Mutating a minibinder against a BrnT family toxin

The starting design is a 68-residue minibinder that lays a short strand and two helices against its target, a BrnT family toxin from Cyanobacteriota. All structures and binding outcomes here are predicted by computation, not measured.

Target sequence: MRFDWDNHKSQLLQRNRGYSLEEVSMVLAGEYVEQIKRDDPEQFIAVGYLENTLLSVIYEIRYDDEGEYIWLITYWKSTRREREIYEQYLY

Starting design: KIKVSRLPNVERLFDILVRMAKGGKPEKAMKYYEIYAPMYIKNGASEDELELLEKLKEIILEEIKKQQ

Folding the sequences together gives this model.
């Protein structure tokens, strides 16, 4: 599965929140819980750990000539509700 | 409505870390390899998945060597 993101956004997030979107893609390589966050465009929220921090990651599925790929949009440190959902389904 | 992923296939890990290593960050790729590869092994990686994990490690180490 291919991943991509806006490089300027990734650098801003790394500077302000500590991780680039490249690093955050590791959340989707581990154990996570996801839901549809919104419709049109359809966006997903994935909750999972990166190192010792529980993150909530927003992404959408995009398409090009090679097929589908994951477009990472943003992330934040998971809220209490998001952690509760994660713990309900994975712990 | 809620989907749970308990570990995607090893190919997702492979693709992310090869990109990271070849993109100039092979030490960071090795850090994440050391965290995530044991999770796949403990979860019962297949023989094919174990081969991919070993190949991934070799690629990352080669990139580290190129930057020394």
């Amino acid at each position: 599965m291919r991943f991509d993101w806006d490089n300027h956004k990734s650098q801003l997030l790394q500077r302000n929140r500590g991780y680039s979107l490249e690093e955050v893609s590791m959340v989707l390589a581990g154990e996570y819980v996801e839901q549809i966050k919104r419709d049109d465009p359809e966006q997903f929220i994935a909750v999972g750990y990166l190192e010792n921090t529980l993150l909530s990651v927003i992404y959408e599925i995009r398409y090009d000539d090679e097929g589908e790929y994951i477009w990472l949009i943003t992330y934040w440190k998971s809220t209490r509700r998001e952690r509760e959902i994660y713990e309900q389904y994975l712990y | 409505k809620i989907k749970v992923s308990r570990l995607p296939n090893v190919e997702r890990l492979f693709d992310i870390l090869v990109r990271m290593a070849k993109g100039g960050k092979p030490e960071k790729a090795m850090k994440y390899y050391e965290i995530y590869a044991p999770m796949y092994i403990k979860n019962g990686a297949s023989e094919d998945e174990l081969e991919l994990l070993e190949k991934l490690k070799e690629i990352i180490l080669e990139e580290i060597k190129k930057q020394q």

Target residues are labelled as such throughout; all others belong to the binder. The binder's strand pairs with the backbone of target Y32 and E34, while V4 rests on target Y89 and L90. The first helix covers target F3, M26 and A29. Lysines in the following loop and second helix form salt bridges with target E22, E23 and E51. Each trial mutates the baseline, the best design so far.

Trial 1. With K28->A and Y36->M, the binder is predicted to hold the target far less firmly. In the baseline's second helix, K28 pairs with target E23, while Y36 lies against target M26 and hydrogen-bonds to the backbone of target Y49. The variant cannot be placed reliably, so its contacts are unknown. Removing both a charge and an aromatic ring may undermine this helix's grip.

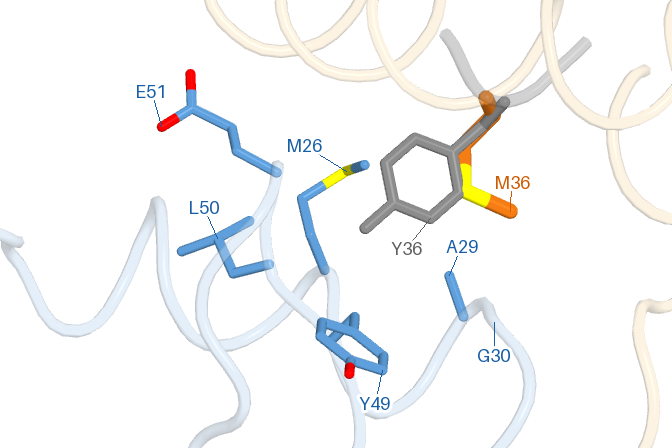
Y36->M near target M26, Y49 and L50, with the old side chain gray, the new one orange and target residues blue. Only one of the repeated predictions is pictured each time, with dashes for its possible hydrogen bonds; the description keeps to bonds found in a majority of the models.

Trial 2. If R6->K and R12->F go ahead, the baseline is expected to remain the better binder. Either loop residue at position 6 touches target L90. In the first helix, R12 lies against target F3 and A29 and hydrogen-bonds to target Y32 and the backbone of target L28. Phenylalanine cannot form those bonds and meets only target M1, making it the likelier cause.

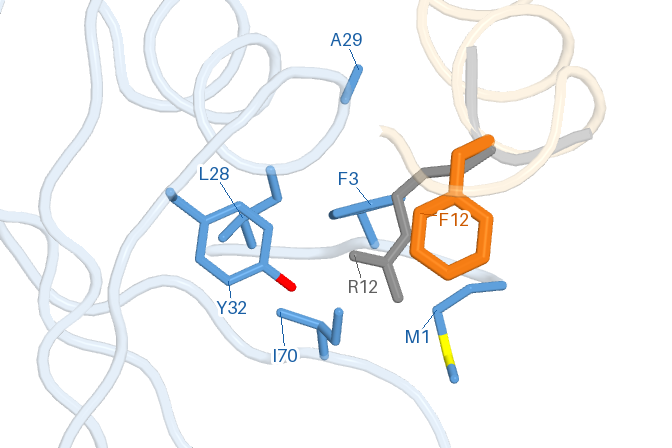
R12->F among target M1, F3, L28, A29 and Y32.

Trial 3. Should I2->L be made, predicted recognition of the target will continue essentially unaltered. Just before the strand, leucine keeps isoleucine's contacts with target Q35 and Y89 and adds target V33. Either hydrophobic shape seems to fit, and the baseline keeps I2.

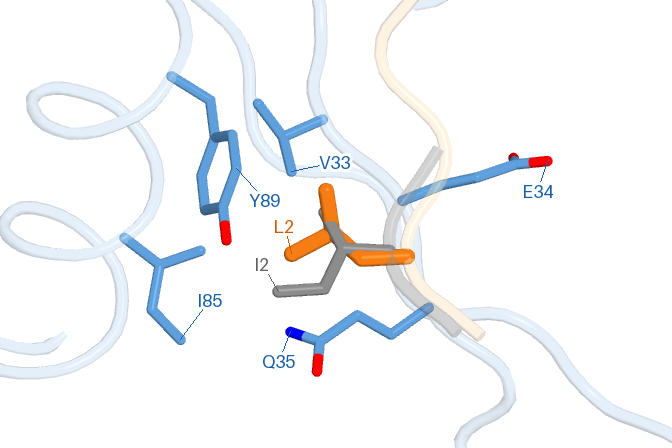
I2->L beside target V33, Q35 and Y89.

Trial 4. Following P8->V, R12->Y, M20->Y and K31->R, computed binding is greatly reduced. V8 moves toward target F3 and L28, and Y12 trades arginine's hydrogen bonds for one to target S25. Y20 hydrogen-bonds to target E22, where methionine packed, and R31 keeps the salt bridge to target E51. Nearby, R6 and L7 lose their original contacts, suggesting a displaced loop, but no single mutation can be blamed.

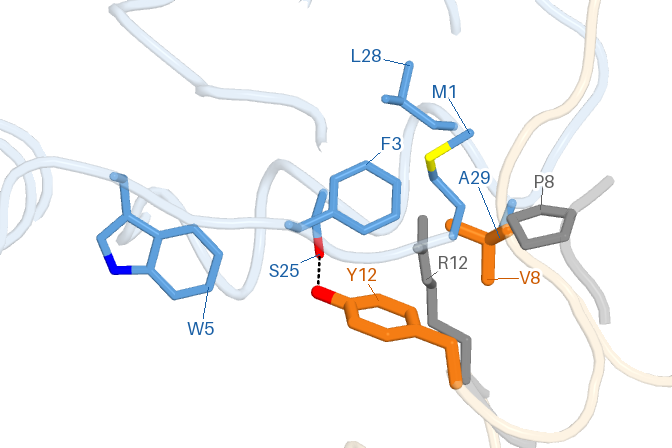
R12->Y and P8->V near target F3, S25 and L28, with the old binder laid onto the new pose.

Trial 5. With L7->R, the modelled binder holds the target more firmly, and this becomes the baseline. Leucine lay against target G30 and E31, whereas arginine only grazes target G30. K3 gives up its backbone bond to target E34 and replaces I2 against target Q35 and Y89. A positive charge may suit a loop near acidic target E31, although no salt bridge appears and the contacts do not clearly explain the gain.

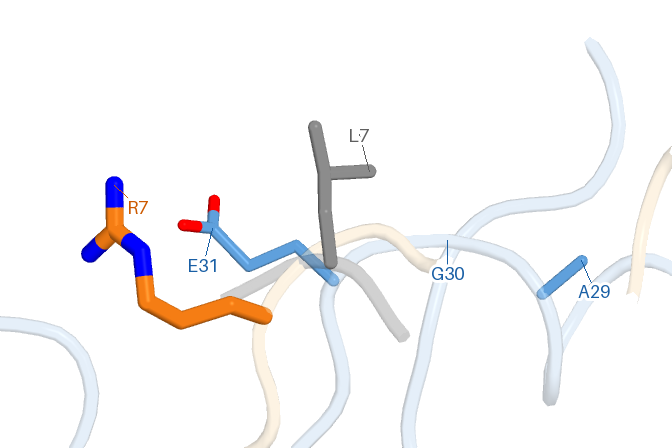
L7->R beside target A29, G30 and E31.

Trial 6. If K1->V, K3->T, M20->N and Y32->K go ahead, the baseline is predicted to be the better binder by far. The original residues span the interface: K1 touches target I36, K3 target Q35, I85 and Y89, M20 target E22, and Y32 target E23, M26 and E51. No dependable arrangement emerges for the variant. Losing the large packing surfaces of M20 and Y32 is one plausible reason.

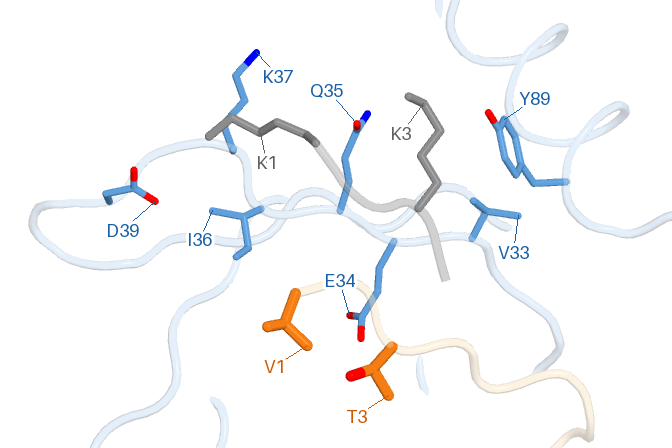
K3->T and K1->V near target Q35, I36 and Y89, with the variant laid onto the earlier design's pose.

Trial 7. Should K1->H and M39->H be made, predicted recognition will improve, and both are carried forward. H1 only brushes the target strand where K1 touched target I36. In the second helix, M39 had no lasting contact, but H39 hydrogen-bonds to target E31. I2 and K3 also recover their starting contacts. The new bond, the restored strand pairing or both could account for the gain.

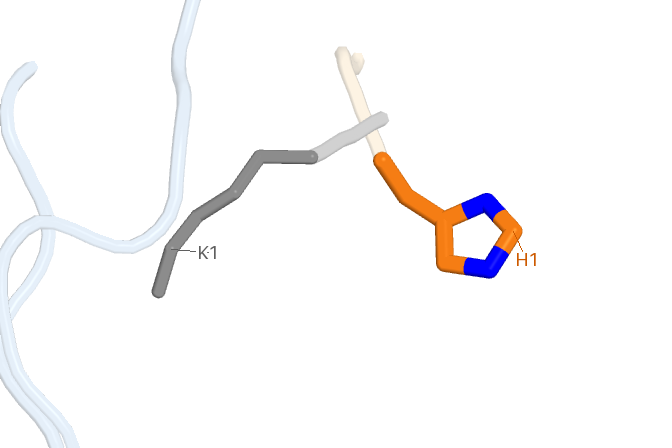
K1->H, with the old binder laid onto the new pose and no target residue close enough to draw.

Trial 8. Following R19->D and Y36->F, modelled binding is sharply reduced. R19 hydrogen-bonds to the backbone of target F3, pairs with target D4 and lies against target W5. Aspartate loses all of this and brings negative charge near target E22. F36 stays on target M26 and adds target L50, but lacks tyrosine's bond to the backbone of target E51. Either loss, or their combination, may be responsible.

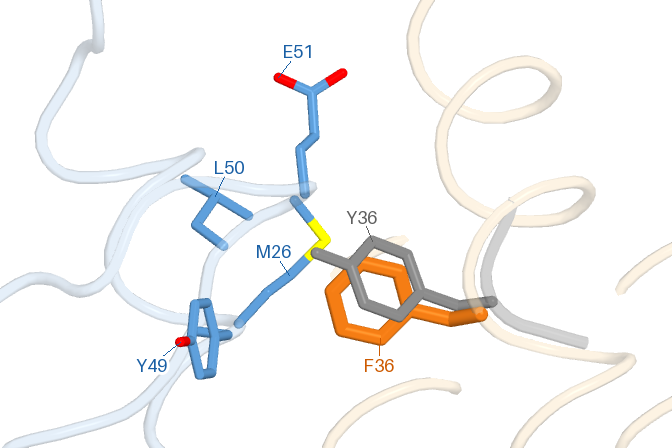
Y36->F beside target M26, L50 and E51.

Trial 9. With P8->A and R12->Y, the binder is expected to hold the target much less firmly. Alanine loses proline's contact with target E31 and may loosen the loop. Y12 covers much the same patch as arginine, including target M1, F3 and A29, but without the hydrogen bonds. R6 also leaves target L90 and H39 loses its bond to target E31, so the disturbance appears to spread.

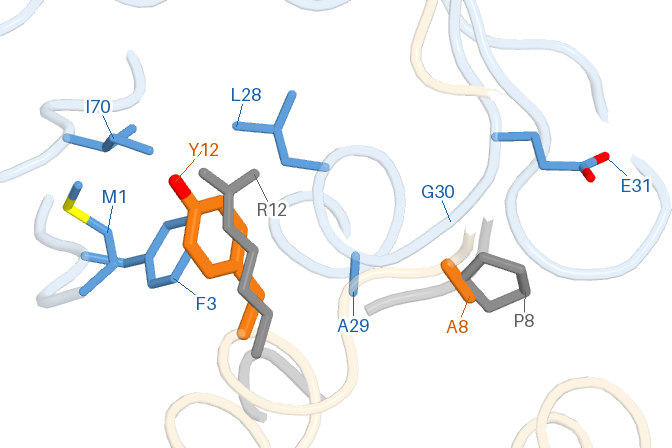
R12->Y and P8->A near target M1, F3, A29 and E31.

Trial 10. If R12->I and E34->K go ahead, the baseline will remain the better predicted binder. Isoleucine still meets target F3 and A29 but gives up arginine's hydrogen bonds. Position 34, in the second helix, has no lasting contact either way. S5 and H39 lose bonds to target G30 and E31 respectively, which may add to the cost.

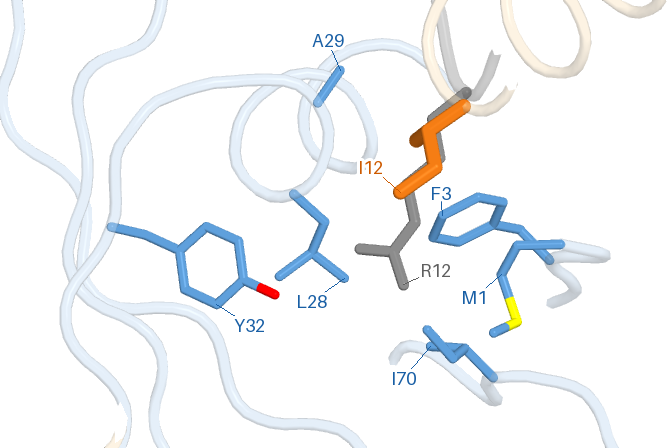
R12->I among target F3, L28, A29 and Y32.

Trial 11. Should R12->I, L13->A, K28->L and Y36->F be made, computed recognition will improve, and all four enter the baseline. I12 covers target M1, F3 and A29 without arginine's hydrogen bonds, and L28 touches target E23 without lysine's salt bridge. A13 largely withdraws from target M26, while F36 drops tyrosine's hydrogen bond and spans target M26 and A29. Both R12->I and Y36->F appeared in weaker designs, so context matters. Perhaps the smaller A13 lets these nonpolar side chains settle together, though its role is not isolated.

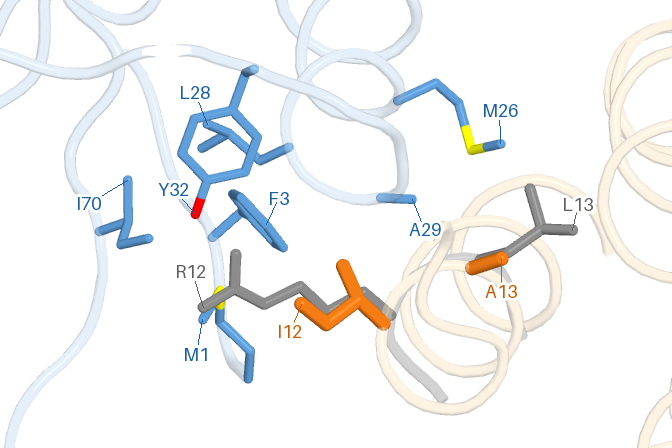
R12->I and L13->A near target M1, F3, M26 and A29.

Trial 12. Following K31->Q, predicted binding is about the same, and K31 stays. Neutral glutamine loses the salt bridge to target E51, which Y32 now touches. The bridge may contribute little, as is common for charge pairs that compete with water.

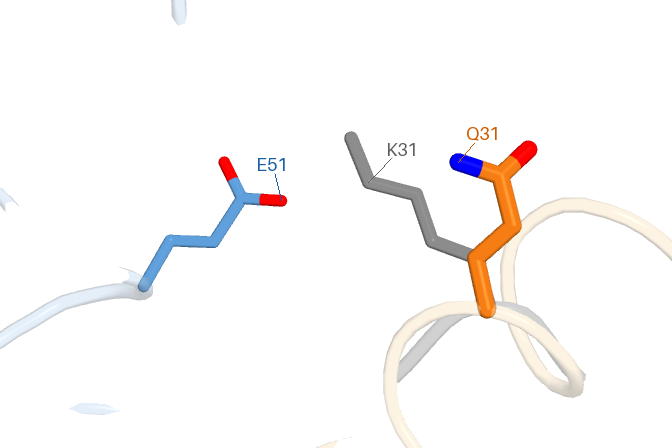
K31->Q beside target E51.

Trial 13. With R6->K and K25->S, the modelled binder holds the target about as firmly, and neither is kept. K6 still touches target L90 but lacks arginine's bond to the backbone of target Y89. Between the helices, S25 loses the salt bridge to target E22. Both polar contacts seem dispensable here.

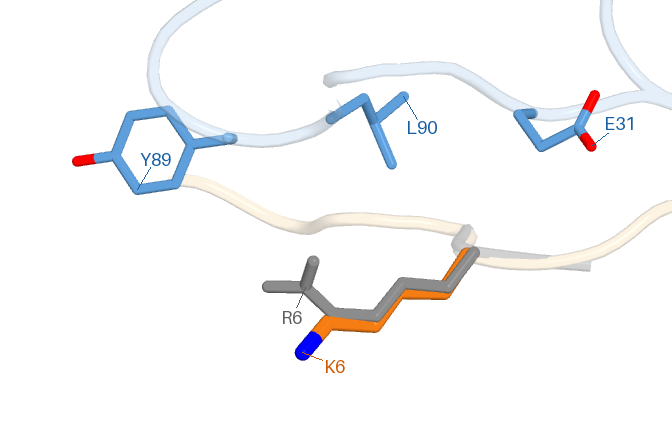
R6->K near target E31, Y89 and L90.

Trial 14. If L28->N goes ahead, the baseline is expected to be roughly matched, so L28 remains. Asparagine hydrogen-bonds to target E23, where leucine packed. K25 and K31 lose their salt bridges while M20 and Y32 gain packing, and these changes may offset one another.

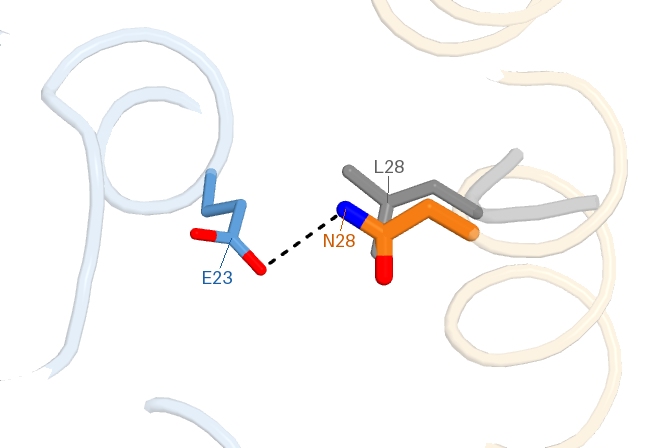
L28->N beside target E23.

Trial 15. Should Y40->A and N43->K be made, predicted recognition will improve, and both second-helix mutations join the baseline. By now Y40 has no lasting target contact, and neither does alanine. Position 43 only skims target E31 before and after, while Y32 gains contact with target E51. The contacts explain little, though lysine might attract the acidic surface from a distance.

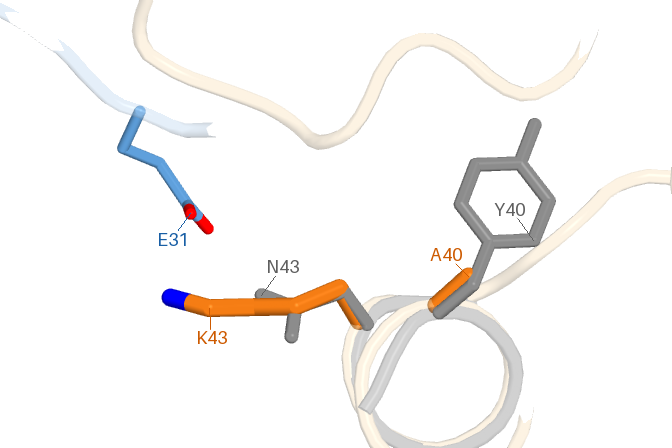
N43->K and Y40->A near target E31.

Trial 16. Following H1->K and R6->K, computed binding is essentially unaltered, and the baseline stands. Either residue at position 1 only brushes target E34, Q35 and I36. K6 loses the bond to target Y89 and most of the contact with target L90, again suggesting that arginine is optional here.

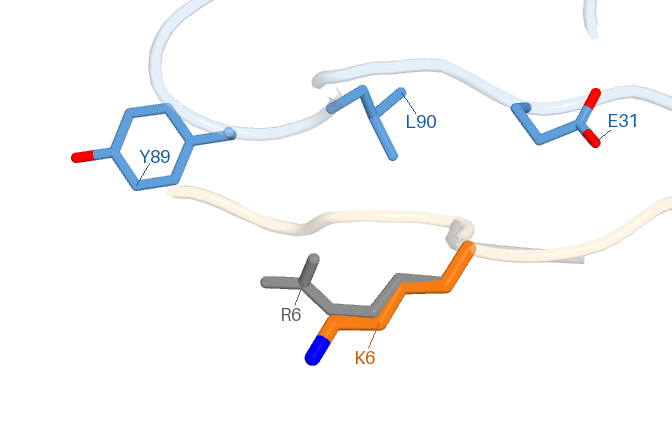
R6->K alongside target E31, Y89 and L90.

Trial 17. With R6->P and R19->D, the binder is predicted to hold the target about as firmly, and neither is adopted. P6 largely leaves target Y89 and L90, and D19 loses arginine's contacts with target F3, D4 and W5. R19->D accompanied a steep decline in trial 8, so its cost may depend on the surrounding design. The contacts do not explain the difference.

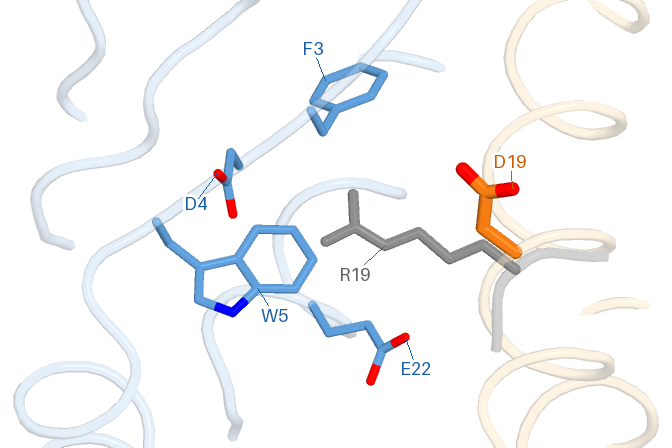
R19->D near target F3, D4, W5 and E22.

Trial 18. If S5->N and R6->P go ahead, the baseline will be about matched in modelled binding, so it is retained. N5 preserves serine's hydrogen bonds to target G30 and Y32, while P6 again loses the bond to target Y89. Strand pairing uses backbone atoms, which probably lets it survive the swap.

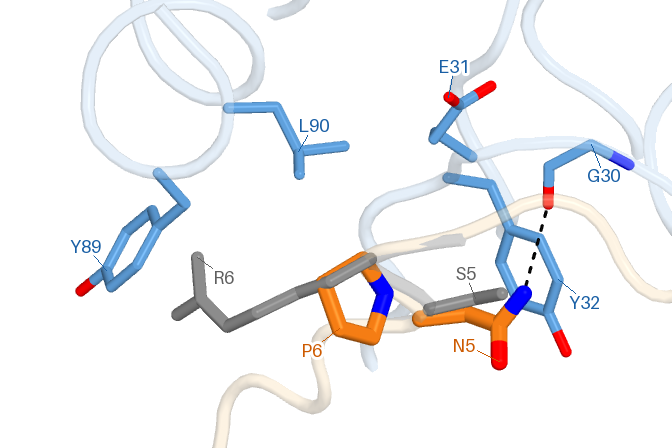
S5->N and R6->P near target G30, Y32, Y89 and L90.

Trial 19. Should I35->V be made, predicted recognition will continue much as before, and I35 stays. The shorter valine no longer reaches target E51 from the second helix, suggesting that this contact is peripheral.

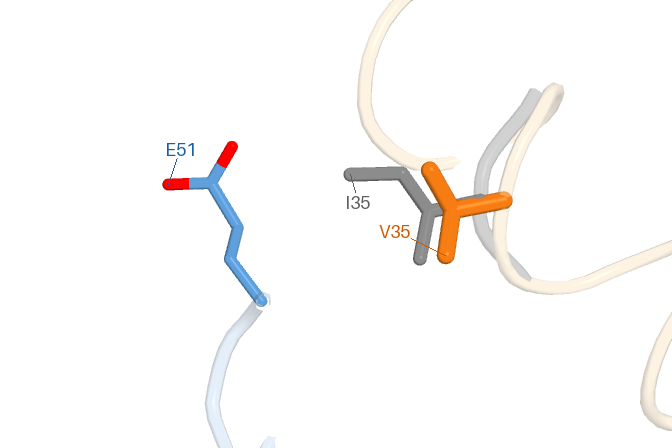
I35->V beside target E51.

The best design is the one from trial 15, predicted to bind far better than the start. It carries K1->H, L7->R, R12->I, L13->A, K28->L, Y36->F, M39->H, Y40->A and N43->K.

Final design: HIKVSRRPNVEIAFDILVRMAKGGKPELAMKYYEIFAPHAIKKGASEDELELLEKLKEIILEEIKKQQ

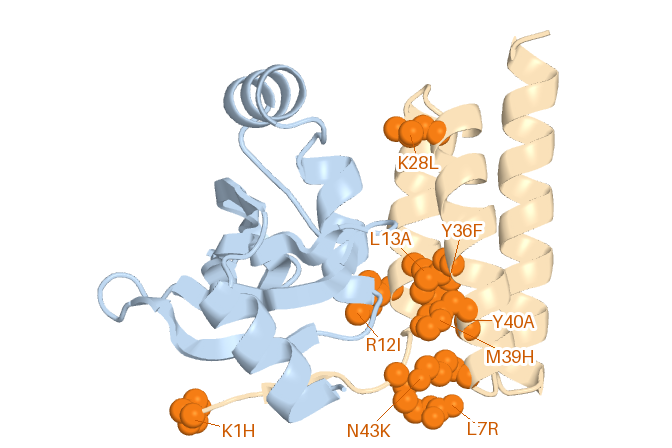
The final complex, with the target pale blue, the binder pale orange and side chains that differ from the start as orange spheres.

The predictions favor a binder that pairs positions 3 and 5 with the backbone of target E34 and Y32, with hydrophobic side chains at 2 and 4 against target Y89. They also favor nonpolar cover over target F3, M26 and A29, supplied by I12, I16, L17 and F36 alongside a small A13. M20 and Y32 extend that surface to target E22 and E23, though neither is tested alone. Near target E31, the favored designs have a hydrogen-bonding histidine at 39 and positive side chains at 7 and 43.

Positions 6 and 35 tolerate the changes tried, and the salt bridges from 25 and 31 appear expendable. The predictions discourage aromatic residues at 12 and replacements of P8 or M20, all seen only in weaker designs, albeit with other mutations. Removing polar contacts at 12, 19 or 36 calls for care, because the predicted result depends on the rest of the design.